# Nanobody edits against a ketoreductase domain protein

The target is a ketoreductase (KR) domain-containing protein from Hericium alpestre, and the sequence used may be just one domain of it. The site considered here combines helices, loops and a short strand.

Target sequence: MGVLFSFLTPTYYRESFPPAPEWTPNNMPDLSGKVVIVTGGNSGIGREAVKCLLKKNAKVYIASRSEERIRRAINELRDETGREALSLQLDLSDLRSVRRAAQEFTSKEPKLDILINNG

Starting nanobody: QVQLQESGGGLVQAGGSLRLSCAASGRTSNIIIMGWFRKAPGKEREFVAAIRLIDDETYYADSVKGRFAFSRDNAKNTVYLQMNSLKPEDTAVYYCVAIAGAGPLPGGPVEQFYWGQGTQVTVSS

Structure prediction before any mutation:
Amino acid sequence: MGVLFSFLTPTYYRESFPPAPEWTPNNMPDLSGKVVIVTGGNSGIGREAVKCLLKKNAKVYIASRSEERIRRAINELRDETGREALSLQLDLSDLRSVRRAAQEFTSKEPKLDILINNG
Amino acid sequence: QVQLQESGGGLVQAGGSLRLSCAASGRTSNIIIMGWFRKAPGKEREFVAAIRLIDDETYYADSVKGRFAFSRDNAKNTVYLQMNSLKPEDTAVYYCVAIAGAGPLPGGPVEQFYWGQGTQVTVSS
């Protein structure tokens, strides 16, 4: 079980522990060398987060259920930002999918720097 | 913004004990989870243990459950991992991790992960 995502479950801290904003789109630092996962990053608010991160040179994985929708988002974001996000197929409701995604990610990356858990 | 320093690693015989320490400095008020991962040669980095700082709830990998235990010193922003009944399979570099909440971006709250440089644990037979 002990995979990268095992302690992501307690999201309630974020609502009850809101520090002063460290980042906004206007003051976000350069993120070169940072590895980021955005769940639900292929659409909506998650996609906006990916766009911001790509503009700051982060290595961004879009994690969602549909490889096809992820691929479409990657193409659109490349056109908008000049940068490519990476794909990580992930169904948060399926423990086997979570384990496979964690194994795939850890085979490619030595660490995770930032997580945006959008869905 | 958060720096982590691990200590307490070393060489120990199988069946022995070690206590790892991880001291956090910098912007520590935003830290919500601290934990440990380990990397053994030829293996991927794997989860060992984590503690949720608001209520001290702990989580352990199955391979260490019952043998490893968390504690902490709130005054010093330091967590400890007591490692008992050590086995050669526990040999690895142990990395402290801290997860901090950051300000909002589109898409929701940001969680930043900070990693220590690692401390070597070697368990001889």

All structures and binding effects below are computed, and none is an experimental finding. Residues are numbered sequentially along each chain, without an antibody numbering scheme. Edits are always to the binder, mostly in its three binding loops, CDR1 to CDR3. Each trial is compared with the reference, the best design so far, and its edits carry forward only if it becomes the new reference.

## The binder's three loops

Trial 1. The starting design has no reliable pose, so its contacts are unknown. What is your best estimate: does leucine in place of Pro106 in CDR3 strengthen, weaken or preserve binding?

Prediction: It weakens binding. The variant has no reliable pose either, so contacts cannot explain the loss.

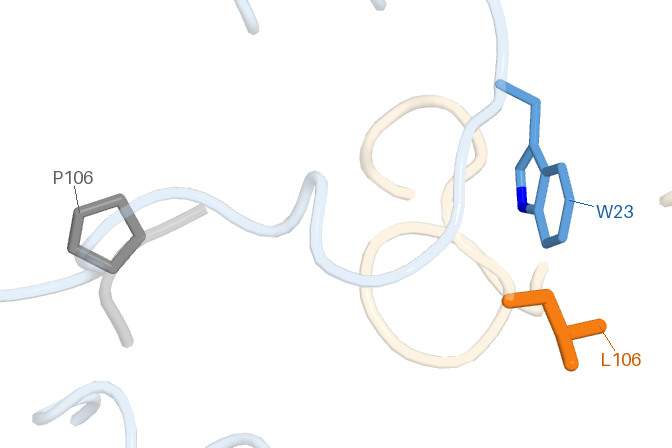
Leucine in place of Pro106 near target Trp23, with the old binder laid onto the new pose; in close-ups the old side chain is gray, the new one orange and target residues blue. Throughout, dashed lines are the polar contacts of just the one model drawn; the text follows the consensus of the predictions, so the two can differ.

Trial 2. CDR3, still without known contacts, takes proline in place of Gly107, alanine in place of Gly108 and tryptophan in place of Phe113. True or false: these edits favor binding?

Prediction: False; binding is essentially unaffected. Replacing glycines can stiffen a loop, but the pose remains uncertain.

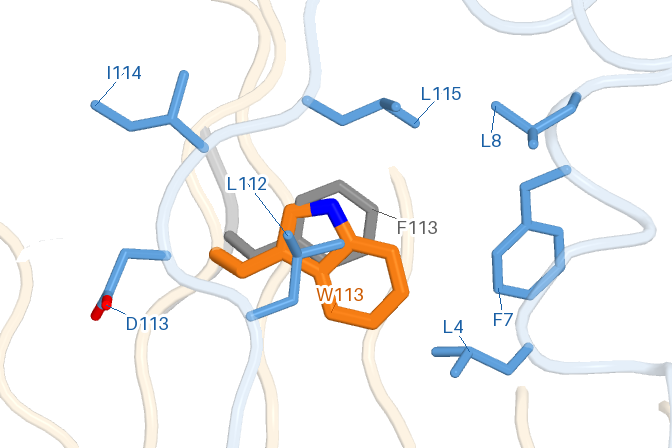
Tryptophan in place of Phe113, with target Leu4, Phe7, Leu8 and Leu112 to Leu115.

Trial 3. Do tyrosine in place of Arg27 in CDR1 and leucine in place of Ala50 in CDR2, neither with a known partner, strengthen binding?

Prediction: No, binding gets weaker. No dependable pose emerges to show why.

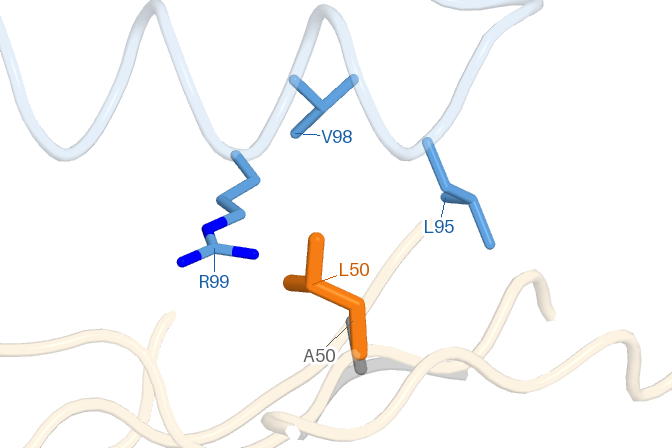
Leucine in place of Ala50, with target Leu95, Val98 and Arg99 and the old binder laid onto the new pose.

Trial 4. The edits are tyrosine in place of Asn30 in CDR1, serine in place of Pro106 and tyrosine in place of Phe113, all without established contacts. Would they hurt how the binder sticks?

Prediction: Yes, they hurt. The pose stays unresolved, and no single edit can be blamed.

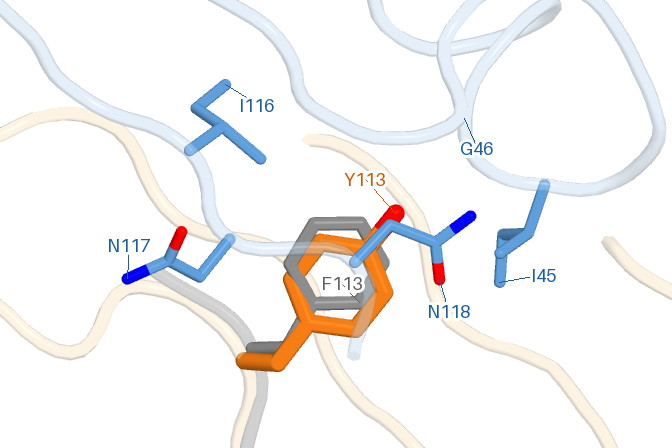
Tyrosine in place of Phe113, with target Ile45, Gly46 and Ile116 to Asn118 and the old binder laid onto the new pose.

Trial 5. True or false: with leucine in place of Arg52 in CDR2 and arginine in place of Phe113, again without known partners, the variant binds less tightly?

Prediction: True, it binds less tightly. No trustworthy contacts account for this, and the starting design remains the reference.

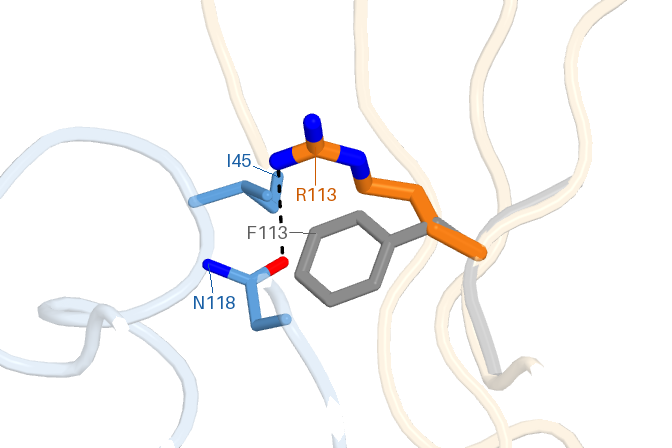
Arginine in place of Phe113, with target Ile45 and Asn118 and the old binder laid onto the new pose.

## The start of CDR3 and the neighboring loops

Trial 6. CDR3 takes histidine in place of Gly101 and asparagine in place of Ala102, whose contacts are likewise unknown. How does this variant bind compared with the reference?

Prediction: It binds more tightly and becomes the reference. A pose now emerges, with His101 brushing target Phe17 and Ala20, and Asn102 grazing target Ala20, Pro21 and Trp23. The larger side chains may help locate CDR3 against this proline-rich loop, though the contacts are light and neither edit can take sole credit.

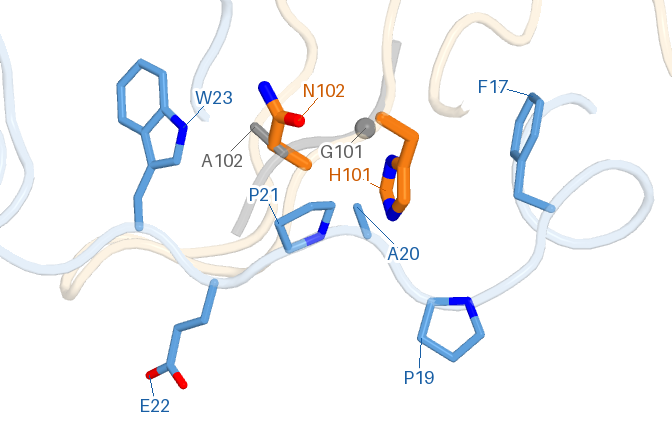
Asparagine in place of Ala102 and histidine in place of Gly101, with target Phe17 and Pro19 to Trp23.

Trial 7. Binder Asn30 lightly touches target Ala20, and binder Arg52 grazes target Tyr12. By your estimate, do serine in place of Asn30 and isoleucine in place of Arg52 strengthen, weaken or preserve binding?

Prediction: They weaken it greatly. The pose becomes unreliable again. Such faint contacts hardly explain so large a loss, so an effect on the binder's own loop shapes is possible.

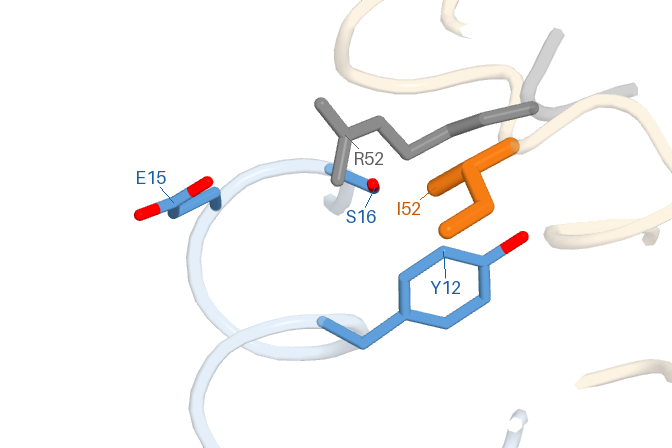
Isoleucine in place of Arg52, with target Tyr12, Glu15 and Ser16 and the variant laid onto the earlier pose.

## The middle of CDR3 and nearby positions

Trial 8. Binder His101 brushes target Phe17 and Ala20, Pro106 grazes target Ile45, and Gly108 skims target Ile45 and Ile116. True or false: arginine in place of His101, phenylalanine in place of Pro106 and leucine in place of Gly108 favor binding?

Prediction: True, and this becomes the reference. Arg101 rests on target Phe17. Phe106 packs against target Pro25 and the helix bearing Glu48, Ala49 and Cys52, while Leu108 meets target Ile45, Ile116 and Asn118. Larger nonpolar side chains probably cover surface that proline and glycine could scarcely reach.

Elsewhere, binder Pro104 gains packing on target Glu22 and a backbone hydrogen bond with target Trp23, and framework Glu44 meets target Thr106. Binder Phe47 and Gln112 lose their packing on target Val3 and Trp23, respectively.

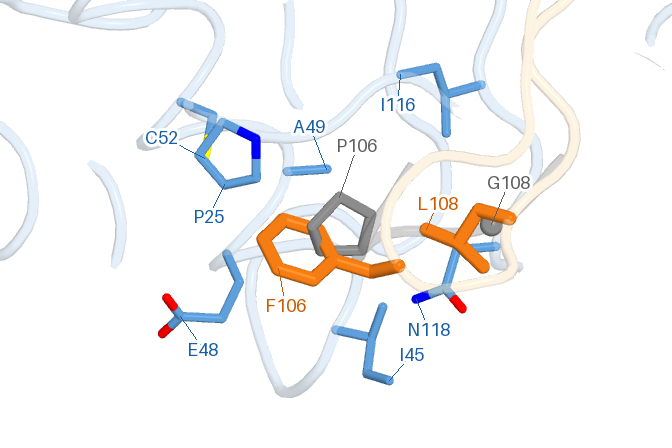
Phenylalanine in place of Pro106 and leucine in place of Gly108, with target Pro25, Ile45, Glu48, Ala49, Cys52, Ile116 and Asn118.

Trial 9. In CDR1, Ile32 rests on target Phe17 and Ile33 has no steady partner; in CDR3, Leu105 packs against target Trp23, Thr24, Met28 and Ala49. Do valine in place of Ile32, threonine in place of Ile33 and phenylalanine in place of Leu105 strengthen binding?

Prediction: No, binding stays about the same. Val32 loses its contact, while Thr33 hydrogen-bonds to target Tyr12. Phe105 gives up target Thr24 but reaches Cys52, Leu53 and Ile116. This nonpolar patch seems to accept either side chain, although gains and losses may cancel.

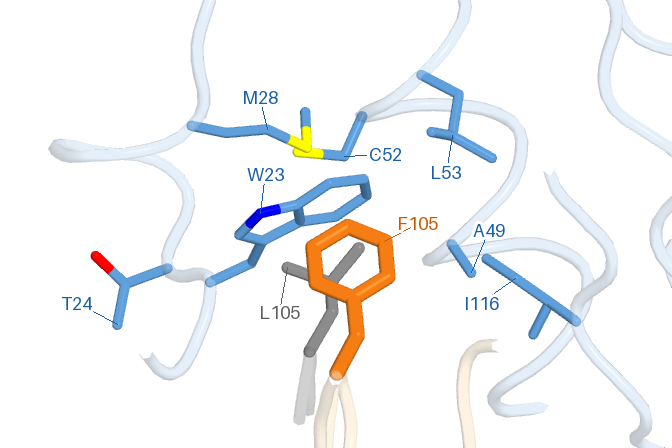
Phenylalanine in place of Leu105, with target Trp23, Thr24, Met28, Ala49, Cys52, Leu53 and Ile116.

Trial 10. Binder Asn102 lightly touches target Ala20, Pro21 and Trp23, and Leu105 occupies the patch just described. Would leucine in place of Asn102 and lysine in place of Leu105 hurt binding?

Prediction: Yes, they hurt. The pose shifts, and Leu102 only grazes target Pro18. Lys105 keeps target Trp23 and hydrogen-bonds to the Pro21 backbone, but leaves Met28 and Ala49. Binder Pro104 loses its hold on the target loop, despite new framework packing on target Met1 and Val3. A charge probably suits the nonpolar patch poorly, though Leu102 may contribute.

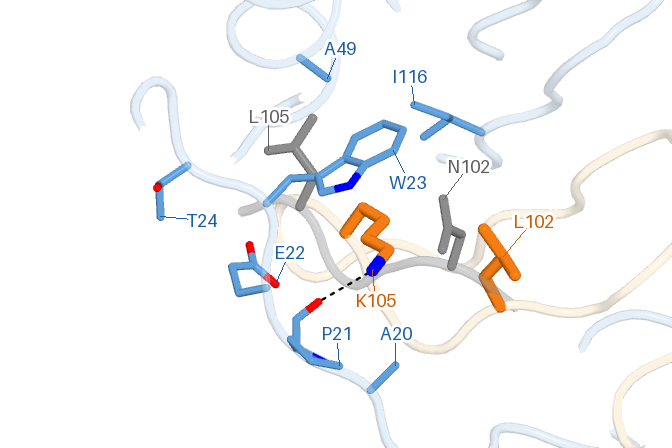
Lysine in place of Leu105 and leucine in place of Asn102, with target Ala20 to Thr24, Ala49 and Ile116.

Trial 11. Asp55 in CDR2 has no steady partner, and binder Gly103 skims target Ala20 to Glu22. True or false: with asparagine in place of Asp55 and serine in place of Gly103, the variant binds less tightly?

Prediction: False; binding is roughly equal. Asn55 stays unengaged. Ser103 hydrogen-bonds to the target Pro21 backbone and packs on Glu22 and Trp23. Binder Leu105 and Val110 lose their packing on that tryptophan, which may offset the gain.

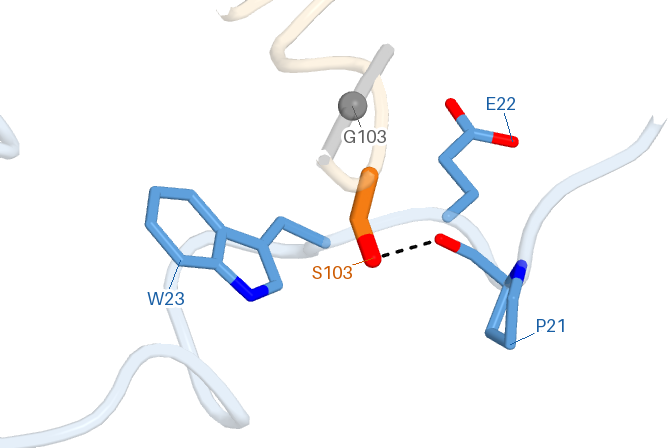
Serine in place of Gly103, with target Pro21, Glu22 and Trp23.

## The strand edge and the flanking loops

Trial 12. Gln112 in CDR3 makes only glancing contact with target Asp113 and Ile114. How does the variant with leucine in place of Gln112 bind compared with the reference?

Prediction: It binds more tightly and becomes the reference. The new leucine packs on Ile114 in the target's strand. As the only edit, it earns the credit, probably because a hydrocarbon side chain matches isoleucine better than a polar amide does.

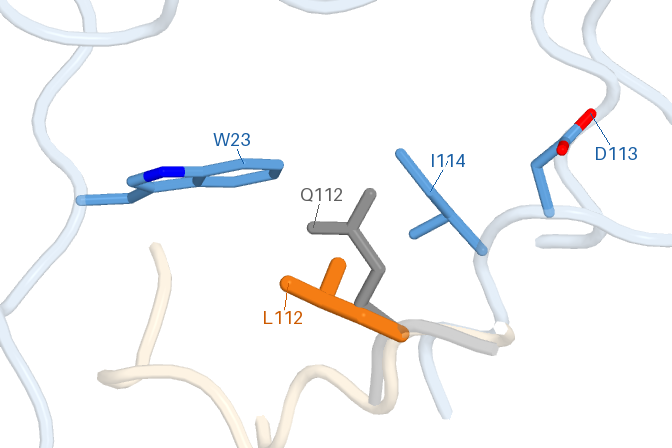
Leucine in place of Gln112, with target Trp23, Asp113 and Ile114.

Trial 13. Ile54 in CDR2 has no steady contact, and Glu111 in CDR3 shares a backbone hydrogen bond with target Leu115. What is your estimate for serine in place of Ile54 and tyrosine in place of Glu111: stronger, weaker or preserved binding?

Prediction: Binding is preserved. Ser54 grazes target Tyr12, and binder Ala50 meets target Phe7. Tyr111 keeps the backbone bond and adds packing on target Leu8 and Leu115, suggesting that the backbone matters more here than the side chain.

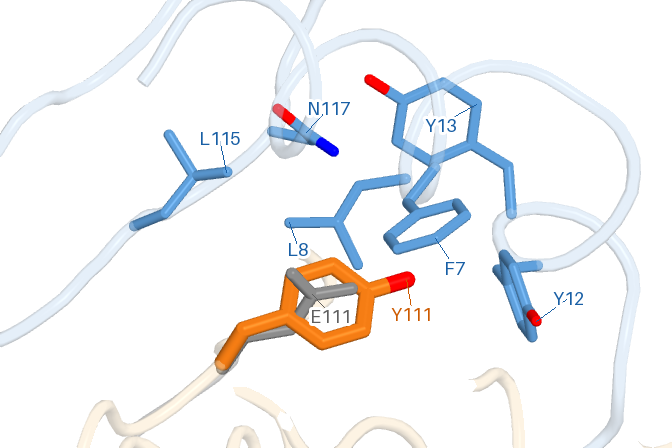
Tyrosine in place of Glu111, with target Phe7, Leu8, Tyr12, Tyr13, Leu115 and Asn117.

Trial 14. In the current reference, binder Ile32 has no steady partner. True or false: valine in place of Ile32 favors binding?

Prediction: False; binding is essentially unaffected. Val32 is also unengaged, so trimming a methyl group probably costs little. Framework Phe47 gains packing on target Phe7 without evident benefit.

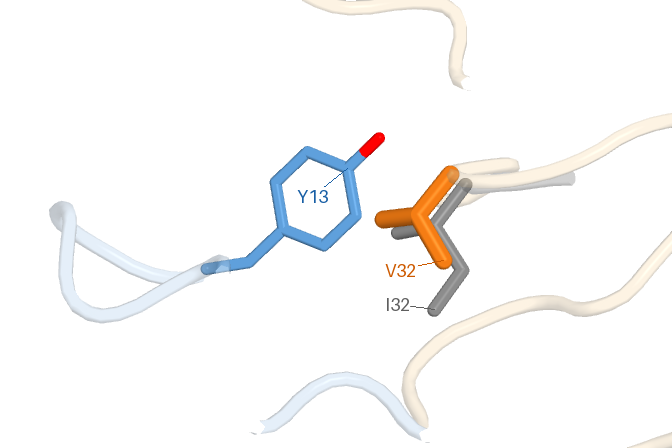
Valine in place of Ile32, with target Tyr13.

Trial 15. Do glycine in place of Ser29 and valine in place of Ile32, both CDR1 residues lacking steady contacts, strengthen binding?

Prediction: No, binding stays about the same. Gly29 finds no partner and Val32 only brushes target Tyr12, so both appear peripheral.

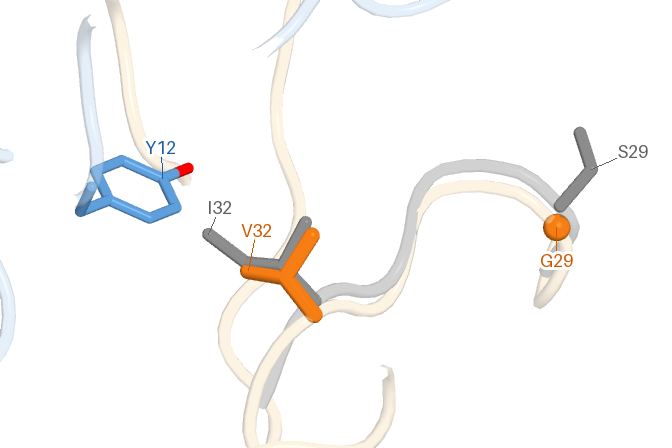
Valine in place of Ile32 and glycine in place of Ser29, with target Tyr12.

Trial 16. Binder Arg101 lies against target Phe17, and Glu111 bonds through its backbone to target Leu115. Would histidine in place of Arg101 and serine in place of Glu111 hurt binding?

Prediction: No, there is likely no real effect. His101 packs on target Tyr13 instead, and Ser111 retains the backbone bond. Binder Ile32 and Ala50 gain contacts with target Tyr12 and Phe7, respectively. Position 101 appears able to use either aromatic neighbor.

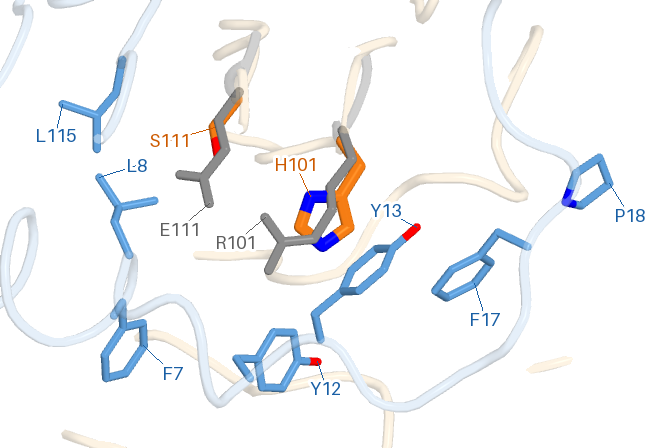
Serine in place of Glu111 and histidine in place of Arg101, with target Phe7, Leu8, Tyr12, Tyr13, Phe17, Pro18 and Leu115.

## The target's helix face and proline-rich loop

Trial 17. Binder Phe106 packs on target Pro25, Ile45, Glu48, Ala49 and Cys52, and Leu108 on target Ile45, Ile116 and Asn118. True or false: with threonine in place of Phe106 and glycine in place of Leu108, the variant binds less tightly?

Prediction: True, it binds far less tightly. Both smaller residues merely skim the surface. Target Trp23 also loses its packing with binder Asn102 and Val110 and its backbone bond with Pro104. The bulky pair probably braces the whole loop, though their separate shares are unknown.

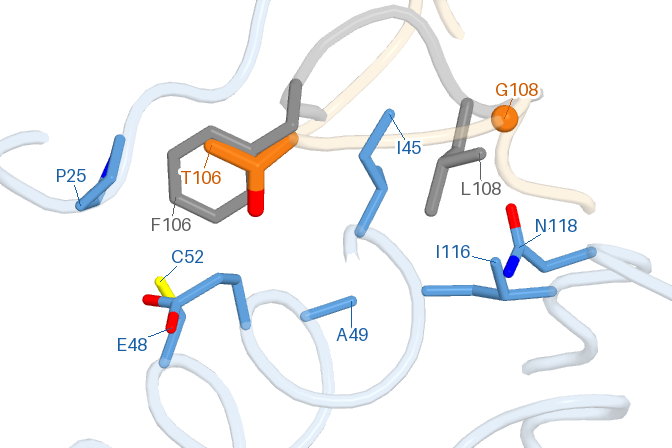
Threonine in place of Phe106 and glycine in place of Leu108, with target Pro25, Ile45, Glu48, Ala49, Cys52, Ile116 and Asn118.

Trial 18. Binder Ile33 packs on target Phe7, Arg52 grazes target Tyr12, and Gly103 skims target Ala20 to Trp23. With leucine in place of Ile33, lysine in place of Arg52 and aspartate in place of Gly103, how does the variant bind?

Prediction: It binds about as the reference does. Leu33 keeps target Phe7, Lys52 has no steady partner, and Asp103 packs on target Pro21 to Trp23. Binder Gly107 gains a backbone hydrogen bond to target Glu22. The first two swaps conserve side-chain character, and extra contact at 103 again brings no evident net gain.

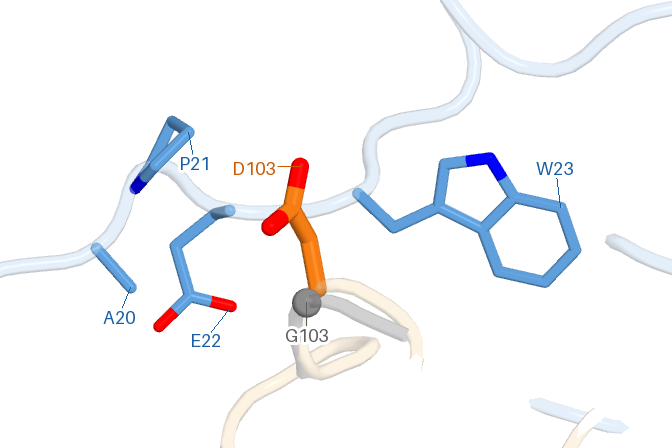
Aspartate in place of Gly103, with target Ala20 to Trp23.

## The whole interface

The best design comes from trial 12. It carries Arg101, Asn102, Phe106, Leu108 and Leu112, has a confidently modelled interface, and is predicted to bind far better than the start.

Final sequence: QVQLQESGGGLVQAGGSLRLSCAASGRTSNIIIMGWFRKAPGKEREFVAAIRLIDDETYYADSVKGRFAFSRDNAKNTVYLQMNSLKPEDTAVYYCVAIARNGPLFGLPVELFYWGQGTQVTVSS

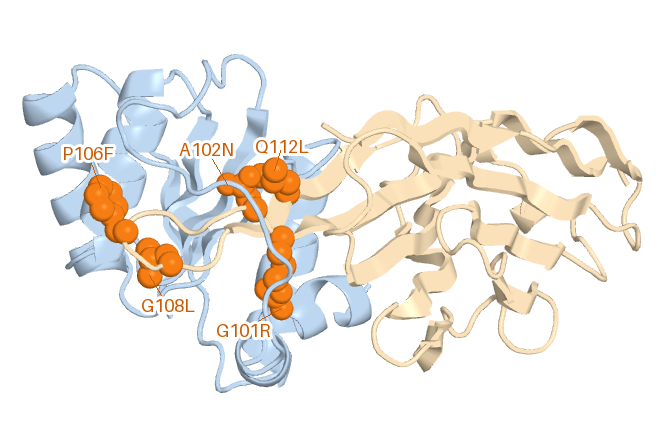
The final complex, with the target pale blue, the binder pale orange and side chains that differ from the start as orange spheres.

The predictions favor an interface carried by CDR3. Its core is large and nonpolar: binder Leu105 or phenylalanine against target Trp23, Met28 and Ala49, Phe106 on the target helix from Ile45 to Cys52, and Leu108 against target Ile45 and Ile116. Binder Asn102, Pro104 and Val110 gather around target Trp23, while position 101 accepts arginine or histidine beside an aromatic target residue.

Along the target strand, they favor leucine at binder position 112 against Ile114. Backbone hydrogen bonds join binder Glu111 to target Leu115 and binder Phe113 to target Asp113, and the side chain at 111 can vary. Binder Ile33, Phe37, Phe47 and Tyr59 add packing on the target's N-terminal helix.

The changes to avoid, each predicted to be harmful as a pair, are shrinking binder 106 and 108, placing lysine at 105 with leucine at 102, and placing serine at 30 with isoleucine at 52.